# A nanobody against an aphid pyruvate kinase C-terminal domain-containing protein

The target is a pyruvate kinase C-terminal domain-containing protein from Aphidinae.

Target sequence: MLCFQSKPKIDPAHAVSIGCVEVSFKCHAAAIIVITTSGLLAQLIARYRPRRPVLAIVRHGKSARKLSVWRNVIALQYIDPIENIWSKEIENRTRFAMDFGKRKGILHQGNLVLHMSCSKQNAGLTP

Starting nanobody, numbered sequentially along the chain: QVQLVESGGGLVQAGGSLRLSCAVSGRIDGYYLIGWFRQAPGKEREFVATIRLKYGSTLYADSVKGRFTISRDTAKNMVFLQMNSLKIEDTALYYCAVGGFPYSINGRLYFDIDYWGQGTQVTVSS

The predicted pose of the binder on its target:
Amino acid sequence: MLCFQSKPKIDPAHAVSIGCVEVSFKCHAAAIIVITTSGLLAQLIARYRPRRPVLAIVRHGKSARKLSVWRNVIALQYIDPIENIWSKEIENRTRFAMDFGKRKGILHQGNLVLHMSCSKQNAGLTP
Amino acid sequence: QVQLVESGGGLVQAGGSLRLSCAVSGRIDGYYLIGWFRQAPGKEREFVATIRLKYGSTLYADSVKGRFTISRDTAKNMVFLQMNSLKIEDTALYYCAVGGFPYSINGRLYFDIDYWGQGTQVTVSS
Repeated sequence: MLCFQSKPKIDPAHAVSIGCVEVSFKCHAAAIIVITTSGLLAQLIARYRPRRPVLAIVRHGKSARKLSVWRNVIALQYIDPIENIWSKEIENRTRFAMDFGKRKGILHQGNLVLHMSCSKQNAGLTP
Repeated sequence: QVQLVESGGGLVQAGGSLRLSCAVSGRIDGYYLIGWFRQAPGKEREFVATIRLKYGSTLYADSVKGRFTISRDTAKNMVFLQMNSLKIEDTALYYCAVGGFPYSINGRLYFDIDYWGQGTQVTVSS
């Protein structure tokens, strides 16, 4: 994320998204895994045109279909039991996304993957 | 290794009920889900209902919520689809399927299915 630092006129969500995409280029990430509630973070990352798939993990089918119209976004609907501990929820969704990526041939052993998620207090506001 | 045989299709009047069965041979515990898909004439195959094998949770297409119920009898290795309040639009060839990660690309929902049955015809008349 050091490739781009926001100037005062760039809001933090856009800056993080630009940085995510730039890091994915520099480290040759095989995919960007995004754990999101509303889909906004995944949309912003997709806007900056990563070369590799964005795996967006949401719980609602409507959110998944809506996100999937963005270029290079594969939206996964996560239907396993809800985890009350947010860090565990992130871990479980991340494992789900990794399993999907391996099955589809997107990910192989030794590949680098970028993970993007909101903090616990922002889970429902800016996923 | 996994074979799926559907039965219970037929002709039924609108508003009626029908119960589909899927006999499963082979082990499916290592797959993500099992469920029902359908294909109406001139349309693409679409998701109807699935059970998450590990947890037993269910997922339904919006068009069938409240009318269809998927269930599983693990002892008999069978999966069922109870179809109530049938509409003419439910007319289709119904398939049992195993595998499947639900994902969406370009606004369309896909399932990564490993095994399909041969299908059973459901025809709903007015």

All structures and binding effects described here are computed, not measured.

## CDR3 against the target's strand and helices

The first variant is Asn106→Leu in the binder's CDR3, where the asparagine makes a backbone-to-backbone hydrogen bond with target Ser68. It is predicted to bind worse than the starting design. Leucine keeps that bond, but the binder loses its Leu59 contact with target Gln77 and its Asp62 salt bridge with target Arg65. Asparagine may suit the loop's backbone shape better.

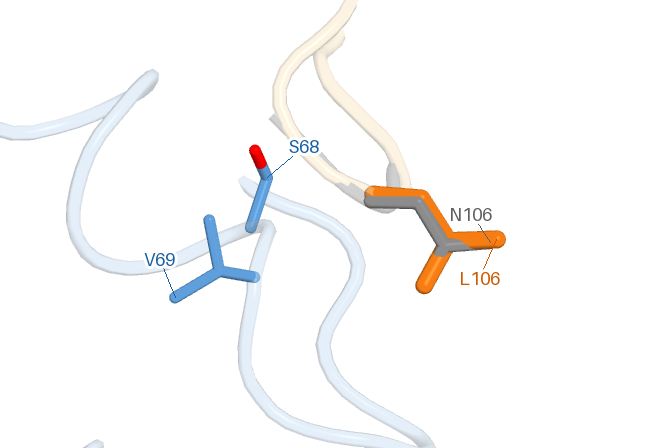
Asn106→Leu beside target Ser68 and Val69, with the old side chain gray, the new one orange and target residues blue. In every panel, a dashed line is a polar contact in that particular model; the text follows the consensus of the predictions, so the two can differ.

Tyr103→Lys replaces a CDR3 ring that rests against target Ile74, Leu76 and Phe100 and hydrogen-bonds to target Lys104. Predicted affinity is essentially unchanged, and the starting design stays the running best. Of those partners the lysine keeps only Phe100, while the binder shifts and its Tyr31 reaches target Arg103. New contacts may offset the lost ones.

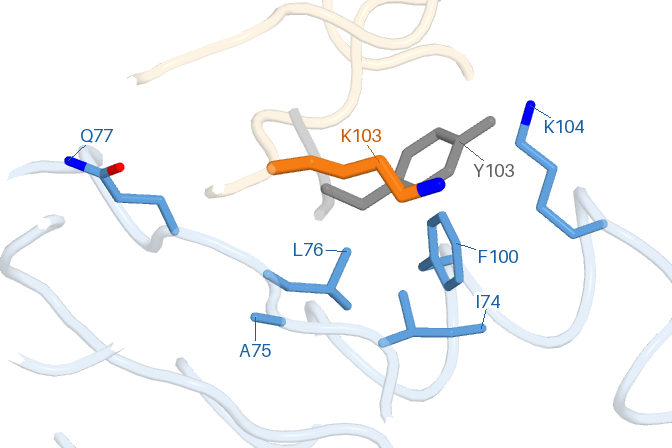
Tyr103→Lys with target Ile74, Leu76, Phe100 and Lys104.

Phe101→Tyr adds a hydroxyl to the CDR3 ring that lies against target Phe96, Phe100 and Arg103. The modelled interaction gets stronger, and this variant becomes the running best. Tyrosine keeps both phenylalanine contacts and gives up the arginine. No new hydrogen bond appears in this model, so the contacts leave the gain unexplained.

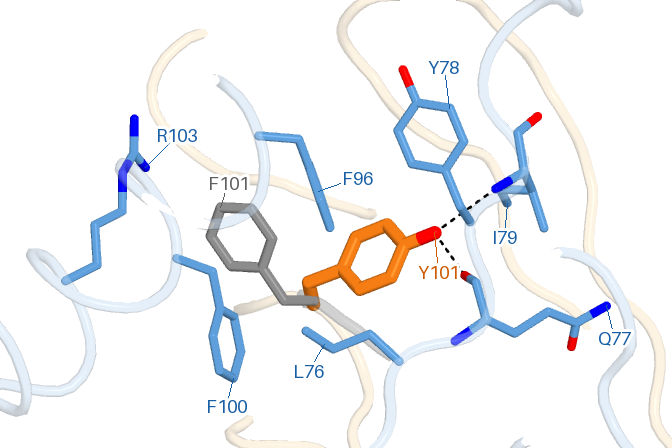
Phe101→Tyr among target Ile79, Phe96, Phe100 and Arg103.

## CDR1, CDR2 and the helix carrying target Phe96

One variant combines Gly30→Leu in CDR1 with Tyr55→Met and Ser57→Phe in CDR2. Gly30 has no lasting target contact, Tyr55 leans on target Asp80 and Pro81, and Ser57 grazes target Ile79. It is predicted to bind about as well as the running best and is set aside. The binder docks differently, with Phe57 taking over Asp80 and Pro81 while Leu30 and Met55 find no stable partner. One ring may be substituting for another.

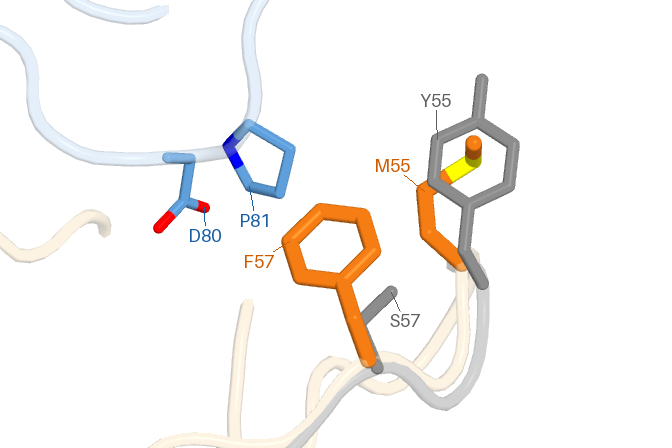
Ser57→Phe and Tyr55→Met near target Asp80 and Pro81, with the old binder superposed on the new placement.

Tyr32→Leu shrinks a CDR1 side chain that sits against target Phe96. This is predicted to weaken binding. Leucine only brushes Phe96, which suggests that the contact needs the reach or flat face of a ring.

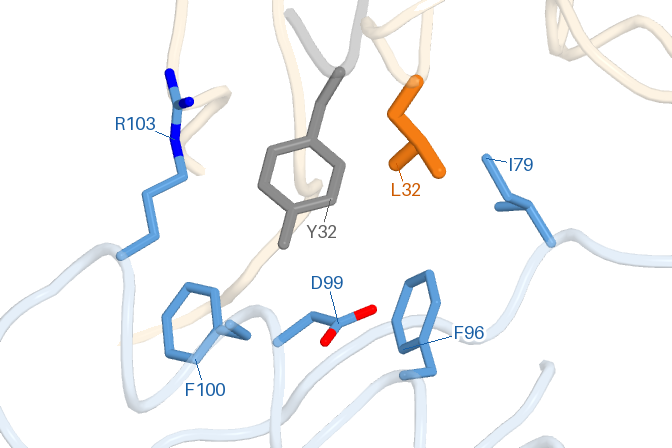
Tyr32→Leu with target Ile79, Phe96 and Phe100.

Tyr32→Asn comes together with Tyr103→Phe and Asp112→Asn in CDR3. In the running best, Tyr32 meets target Phe96, Tyr103 covers target Ile74, Leu76 and Phe100, and both Tyr103 and Asp112 bond to target Lys104. Predicted affinity decreases sharply. The binder can no longer be placed reliably, so its contacts cannot be read. Removing a ring and both polar links to Lys104 may be too much at once, but no single replacement can be blamed.

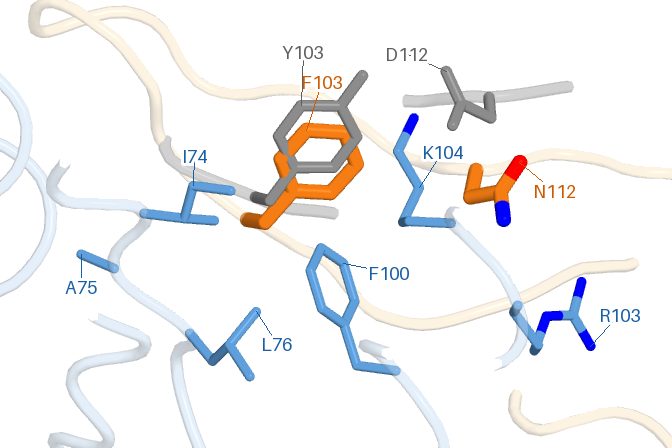
Tyr103→Phe and Asp112→Asn with target Phe100, Arg103 and Lys104.

## CDR3 along target Ala75 to Ile79

Ser104→Tyr enlarges a CDR3 residue whose only link is a backbone-to-backbone hydrogen bond with target Ala75. The variant is predicted to bind better and becomes the running best, now carrying Tyr101 and Tyr104. The backbone bond survives, and the ring settles against target Ala64, Arg65 and Ala75, probably covering surface that serine leaves open. In CDR1, Tyr31 gains target Asp99 and Arg103, and Asp29 forms a salt bridge with that arginine.

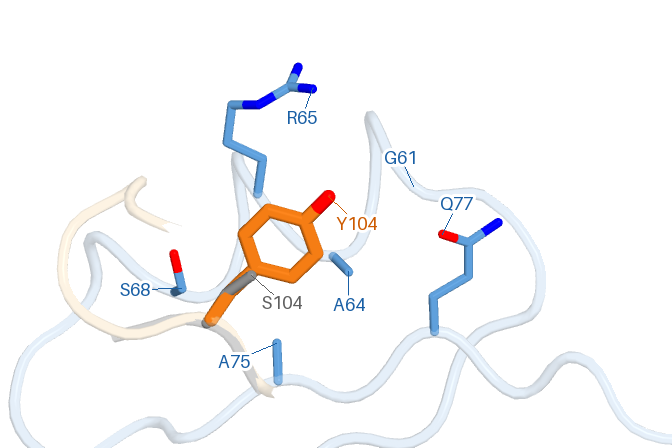
Ser104→Tyr with target Ala64, Arg65 and Ala75.

Tyr110→Arg alters a CDR3 position with no persistent target contact. The modelled interaction holds level, and the running best stands. Arginine finds no partner either, which probably explains the tolerance, although binder Tyr101 loses target Gln77 and binder Ile105 loses target Ile74.

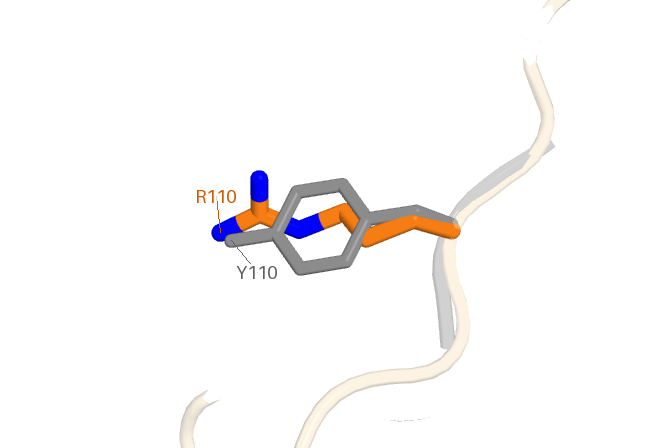
Tyr110→Arg, with no target residue near enough to draw.

Next comes Tyr101→Leu. In the running best, this tyrosine lies against target Leu76, Gln77, Ile79 and Phe96 and hydrogen-bonds to the backbone of Gln77 and Ile79. The variant is predicted to bind far worse. Leucine retains only Phe96, and binder Asp29 and Tyr31 lose their recent contacts. Since phenylalanine also trails tyrosine here, the site seems to favor a long aromatic side chain with a polar tip.

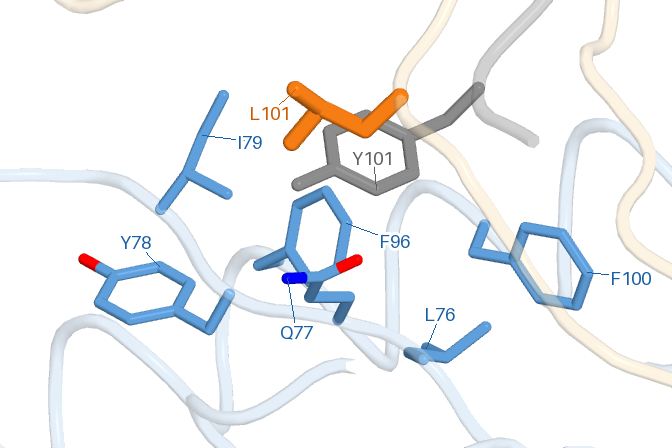
Tyr101→Leu among target Leu76, Gln77, Ile79 and Phe96.

Tyr104→Arg puts a positive charge in place of the binder ring that covers target Ala64, Arg65 and Ala75. The modelled interaction gets much weaker. The binder shifts, and residue 104 now pairs its backbone with target Gln77 instead of Ala75, touching Gln77 and Ile79. Repulsion from target Arg65 plausibly drives it out of its original place.

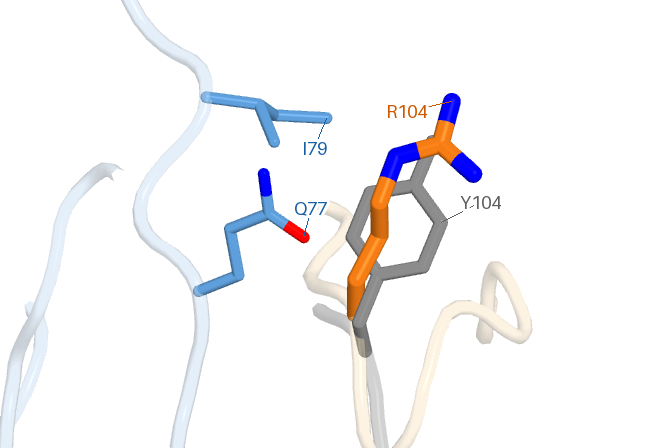
Tyr104→Arg beside target Gln77 and Ile79, with the old binder superposed on the new placement.

## The target's Ile79 to Pro81 loop and the flanking helices

Ser57→Thr adds a methyl group to a CDR2 serine that now touches target Ile79 and hydrogen-bonds to its backbone. Predicted affinity decreases. Threonine keeps the bond but loses the close fit against Ile79. Binder Arg52 leaves target Phe96, and binder Tyr101 lets go of target Gln77 while bonding to Asp80. In this docking arrangement, the branched side chain may disturb its neighbors.

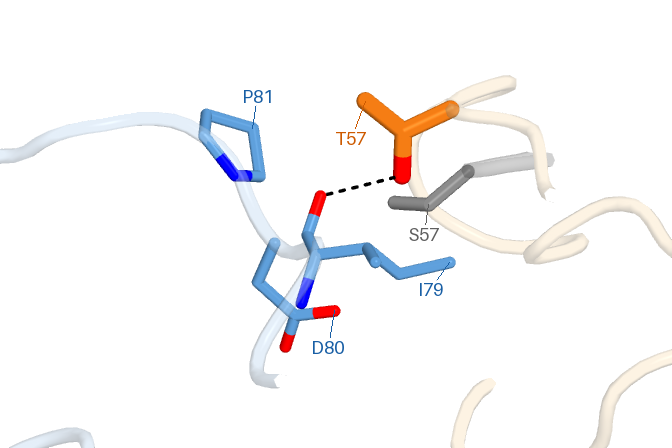
Ser57→Thr with target Ile79, Asp80 and Pro81.

Tyr32→Leu returns, joined by Asn106→Gly and Arg108→Lys in CDR3. At this stage Tyr32 just reaches target Arg103, Asn106 holds its backbone bond to target Ser68, and Arg108 skims that serine. The combination is predicted to weaken binding. All three new residues keep those contacts, but binder Tyr103 loses target Leu76, and the salt bridge to target Arg103 passes from binder Asp29 to Asp114. The earlier result makes Leu32 a suspect, though this variant cannot isolate it.

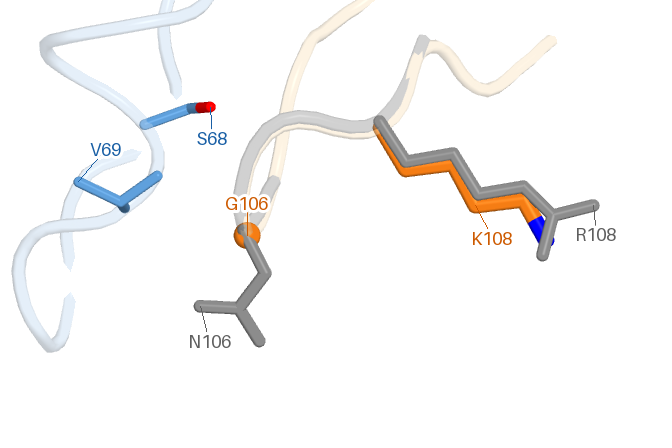
Asn106→Gly and Arg108→Lys near target Ser68 and Val69.

Tyr55→Lys swaps the CDR2 ring lying over target Asp80 and Pro81 for a flexible, charged chain. The modelled interaction gets weaker. Lysine keeps Pro81 but forms no salt bridge with Asp80, and the CDR1 contacts move from Asp29 and Tyr31 to Tyr32. This loop appears to prefer an aromatic cover to an opposite charge.

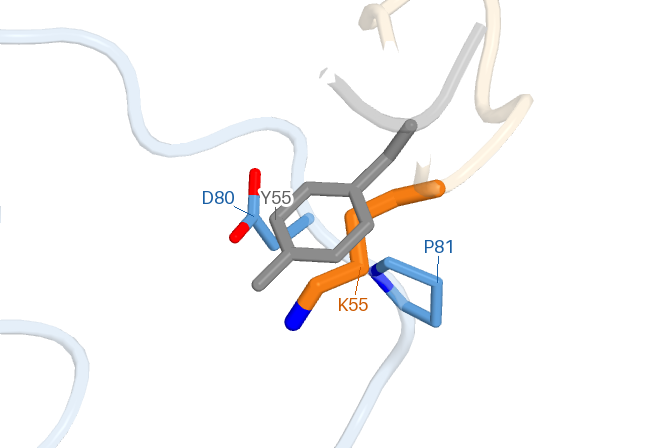
Tyr55→Lys beside target Asp80 and Pro81.

Tyr104→Ala removes the CDR3 ring from target Ala64, Arg65 and Ala75. The variant is predicted to bind worse. Alanine keeps the backbone bond to Ala75 and still reaches Ala64 and Arg65, but binder Asp29 and Tyr31 again lose their partners. Alongside serine and arginine, this suggests that a large, uncharged side chain fills the site best.

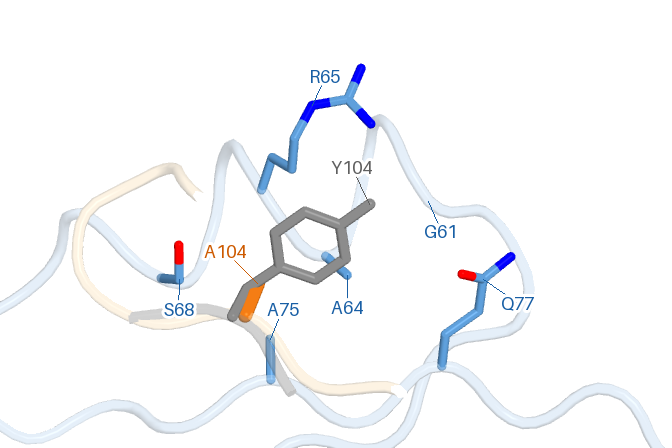
Tyr104→Ala with target Ala64, Arg65 and Ala75.

Ser57→Asp introduces a negative charge where the binder's serine bonds to the backbone of target Ile79. Predicted affinity decreases steeply. Aspartate makes no lasting target contact, and CDR1 loses its hold on target Asp99 and Arg103. A carboxylate cannot donate a hydrogen bond as a hydroxyl can, and nearby target Asp80 may repel it.

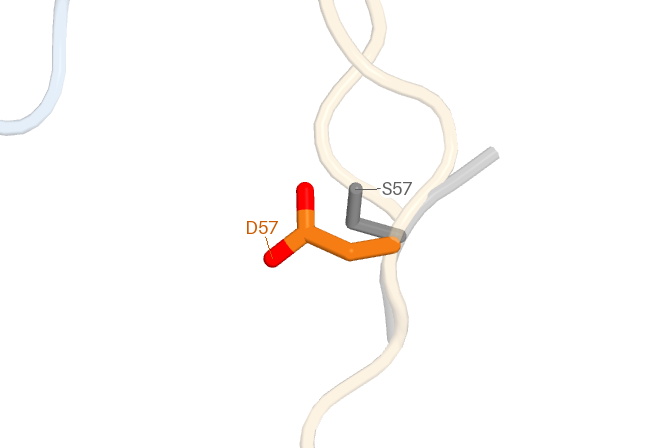
Ser57→Asp, with the old binder superposed on the new placement and no target residue near enough to draw.

Tyr31→Val shortens the CDR1 side chain that spans target Asp99 and Arg103. This is predicted to weaken binding, so the Tyr101 and Tyr104 design remains the running best. Valine only grazes Asp99, and binder Asp114 takes over from Asp29 at Arg103. It is probably too short to lie along this helix.

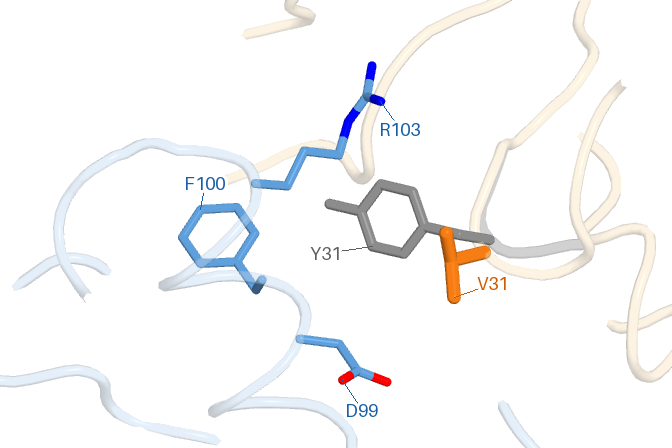
Tyr31→Val with target Asp99, Phe100 and Arg103.

## The flanks and center of CDR3

Gly99→Leu, Arg108→Lys and Leu109→Arg are made together in CDR3. Gly99 and Leu109 have no regular target partner, and Arg108 skims target Ser68. Predicted affinity increases, and all three replacements enter the running best. Leu99 stays off the target, Lys108 brushes target Arg65 and Ser68, and Arg109 brushes Arg65. Elsewhere, binder Tyr31 trades target Arg103 for Phe96, Leu33 reaches target Ile79, and Tyr101 reaches target Tyr78, while Asp29 loses its salt bridge. The benefit may come indirectly from how the loops sit, and it cannot be assigned to one replacement.

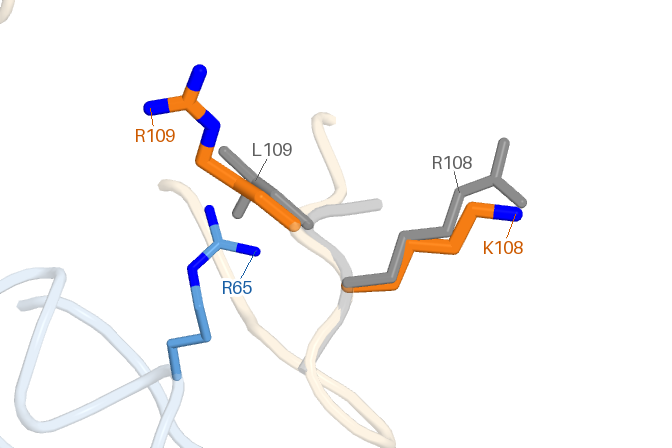
Arg108→Lys and Leu109→Arg near target Arg65.

Tyr103→Phe, now alone, removes the hydroxyl from the binder ring that touches target Ile74, Leu76 and Phe100 and bonds to target Lys104. The variant is predicted to bind much as before, so tyrosine stays. Phenylalanine keeps Ile74 and Phe100 but loses Leu76 and the hydrogen bond. As with lysine at this position, those lost contacts seem dispensable.

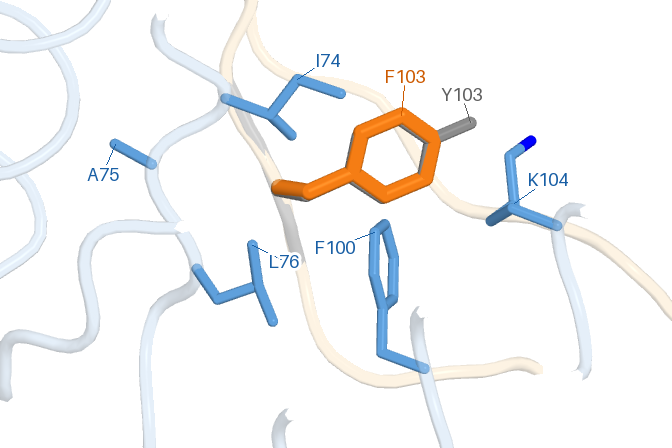
Tyr103→Phe with target Ile74, Leu76, Phe100 and Lys104.

## The whole interface

The best design overall carries Gly99→Leu, Phe101→Tyr, Ser104→Tyr, Arg108→Lys and Leu109→Arg. It is predicted to bind far better than the starting nanobody, and its interface is modelled with confidence.

Final sequence: QVQLVESGGGLVQAGGSLRLSCAVSGRIDGYYLIGWFRQAPGKEREFVATIRLKYGSTLYADSVKGRFTISRDTAKNMVFLQMNSLKIEDTALYYCAVLGYPYYINGKRYFDIDYWGQGTQVTVSS

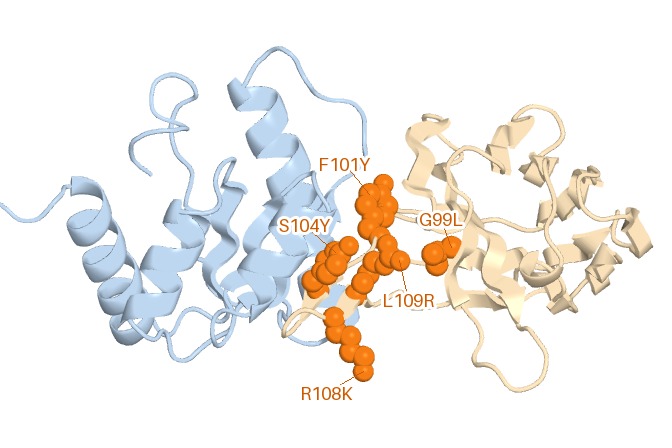
The final complex, with the target pale blue, the binder pale orange and side chains that differ from the start as orange spheres.

The predictions favor a CDR3 that pairs its backbone with the target's strand, through binder Pro102 to target Gln77 and binder Tyr104 to target Ala75, while binder Asn106 and Gly107 bond to the helix around target Ser68. Two binder side chains stand out. Position 101 does best with tyrosine, between target Tyr78, Ile79, Asp80 and Phe96. Position 104 favors a large, neutral ring against target Gly61, Ala64 and Arg65.

Around this core, the models favor tyrosines at binder positions 31 and 32 near the target's Phe96 helix, a ring over target Asp80 and Pro81, and serine at binder position 57 for the backbone of target Ile79. Salt bridges join binder Arg52 to target Asp80 and binder Asp112 to target Lys104, though neither is tested alone. Binder positions 103 and 110 tolerate the single replacements tried.

The predictions argue most strongly against leucine at binder position 101, arginine at 104, aspartate at 57, and changing 32, 103 and 112 together as tried here. They also discourage smaller aliphatic side chains at binder positions 31, 32 and 104, lysine at 55, threonine at 57 and leucine at 106.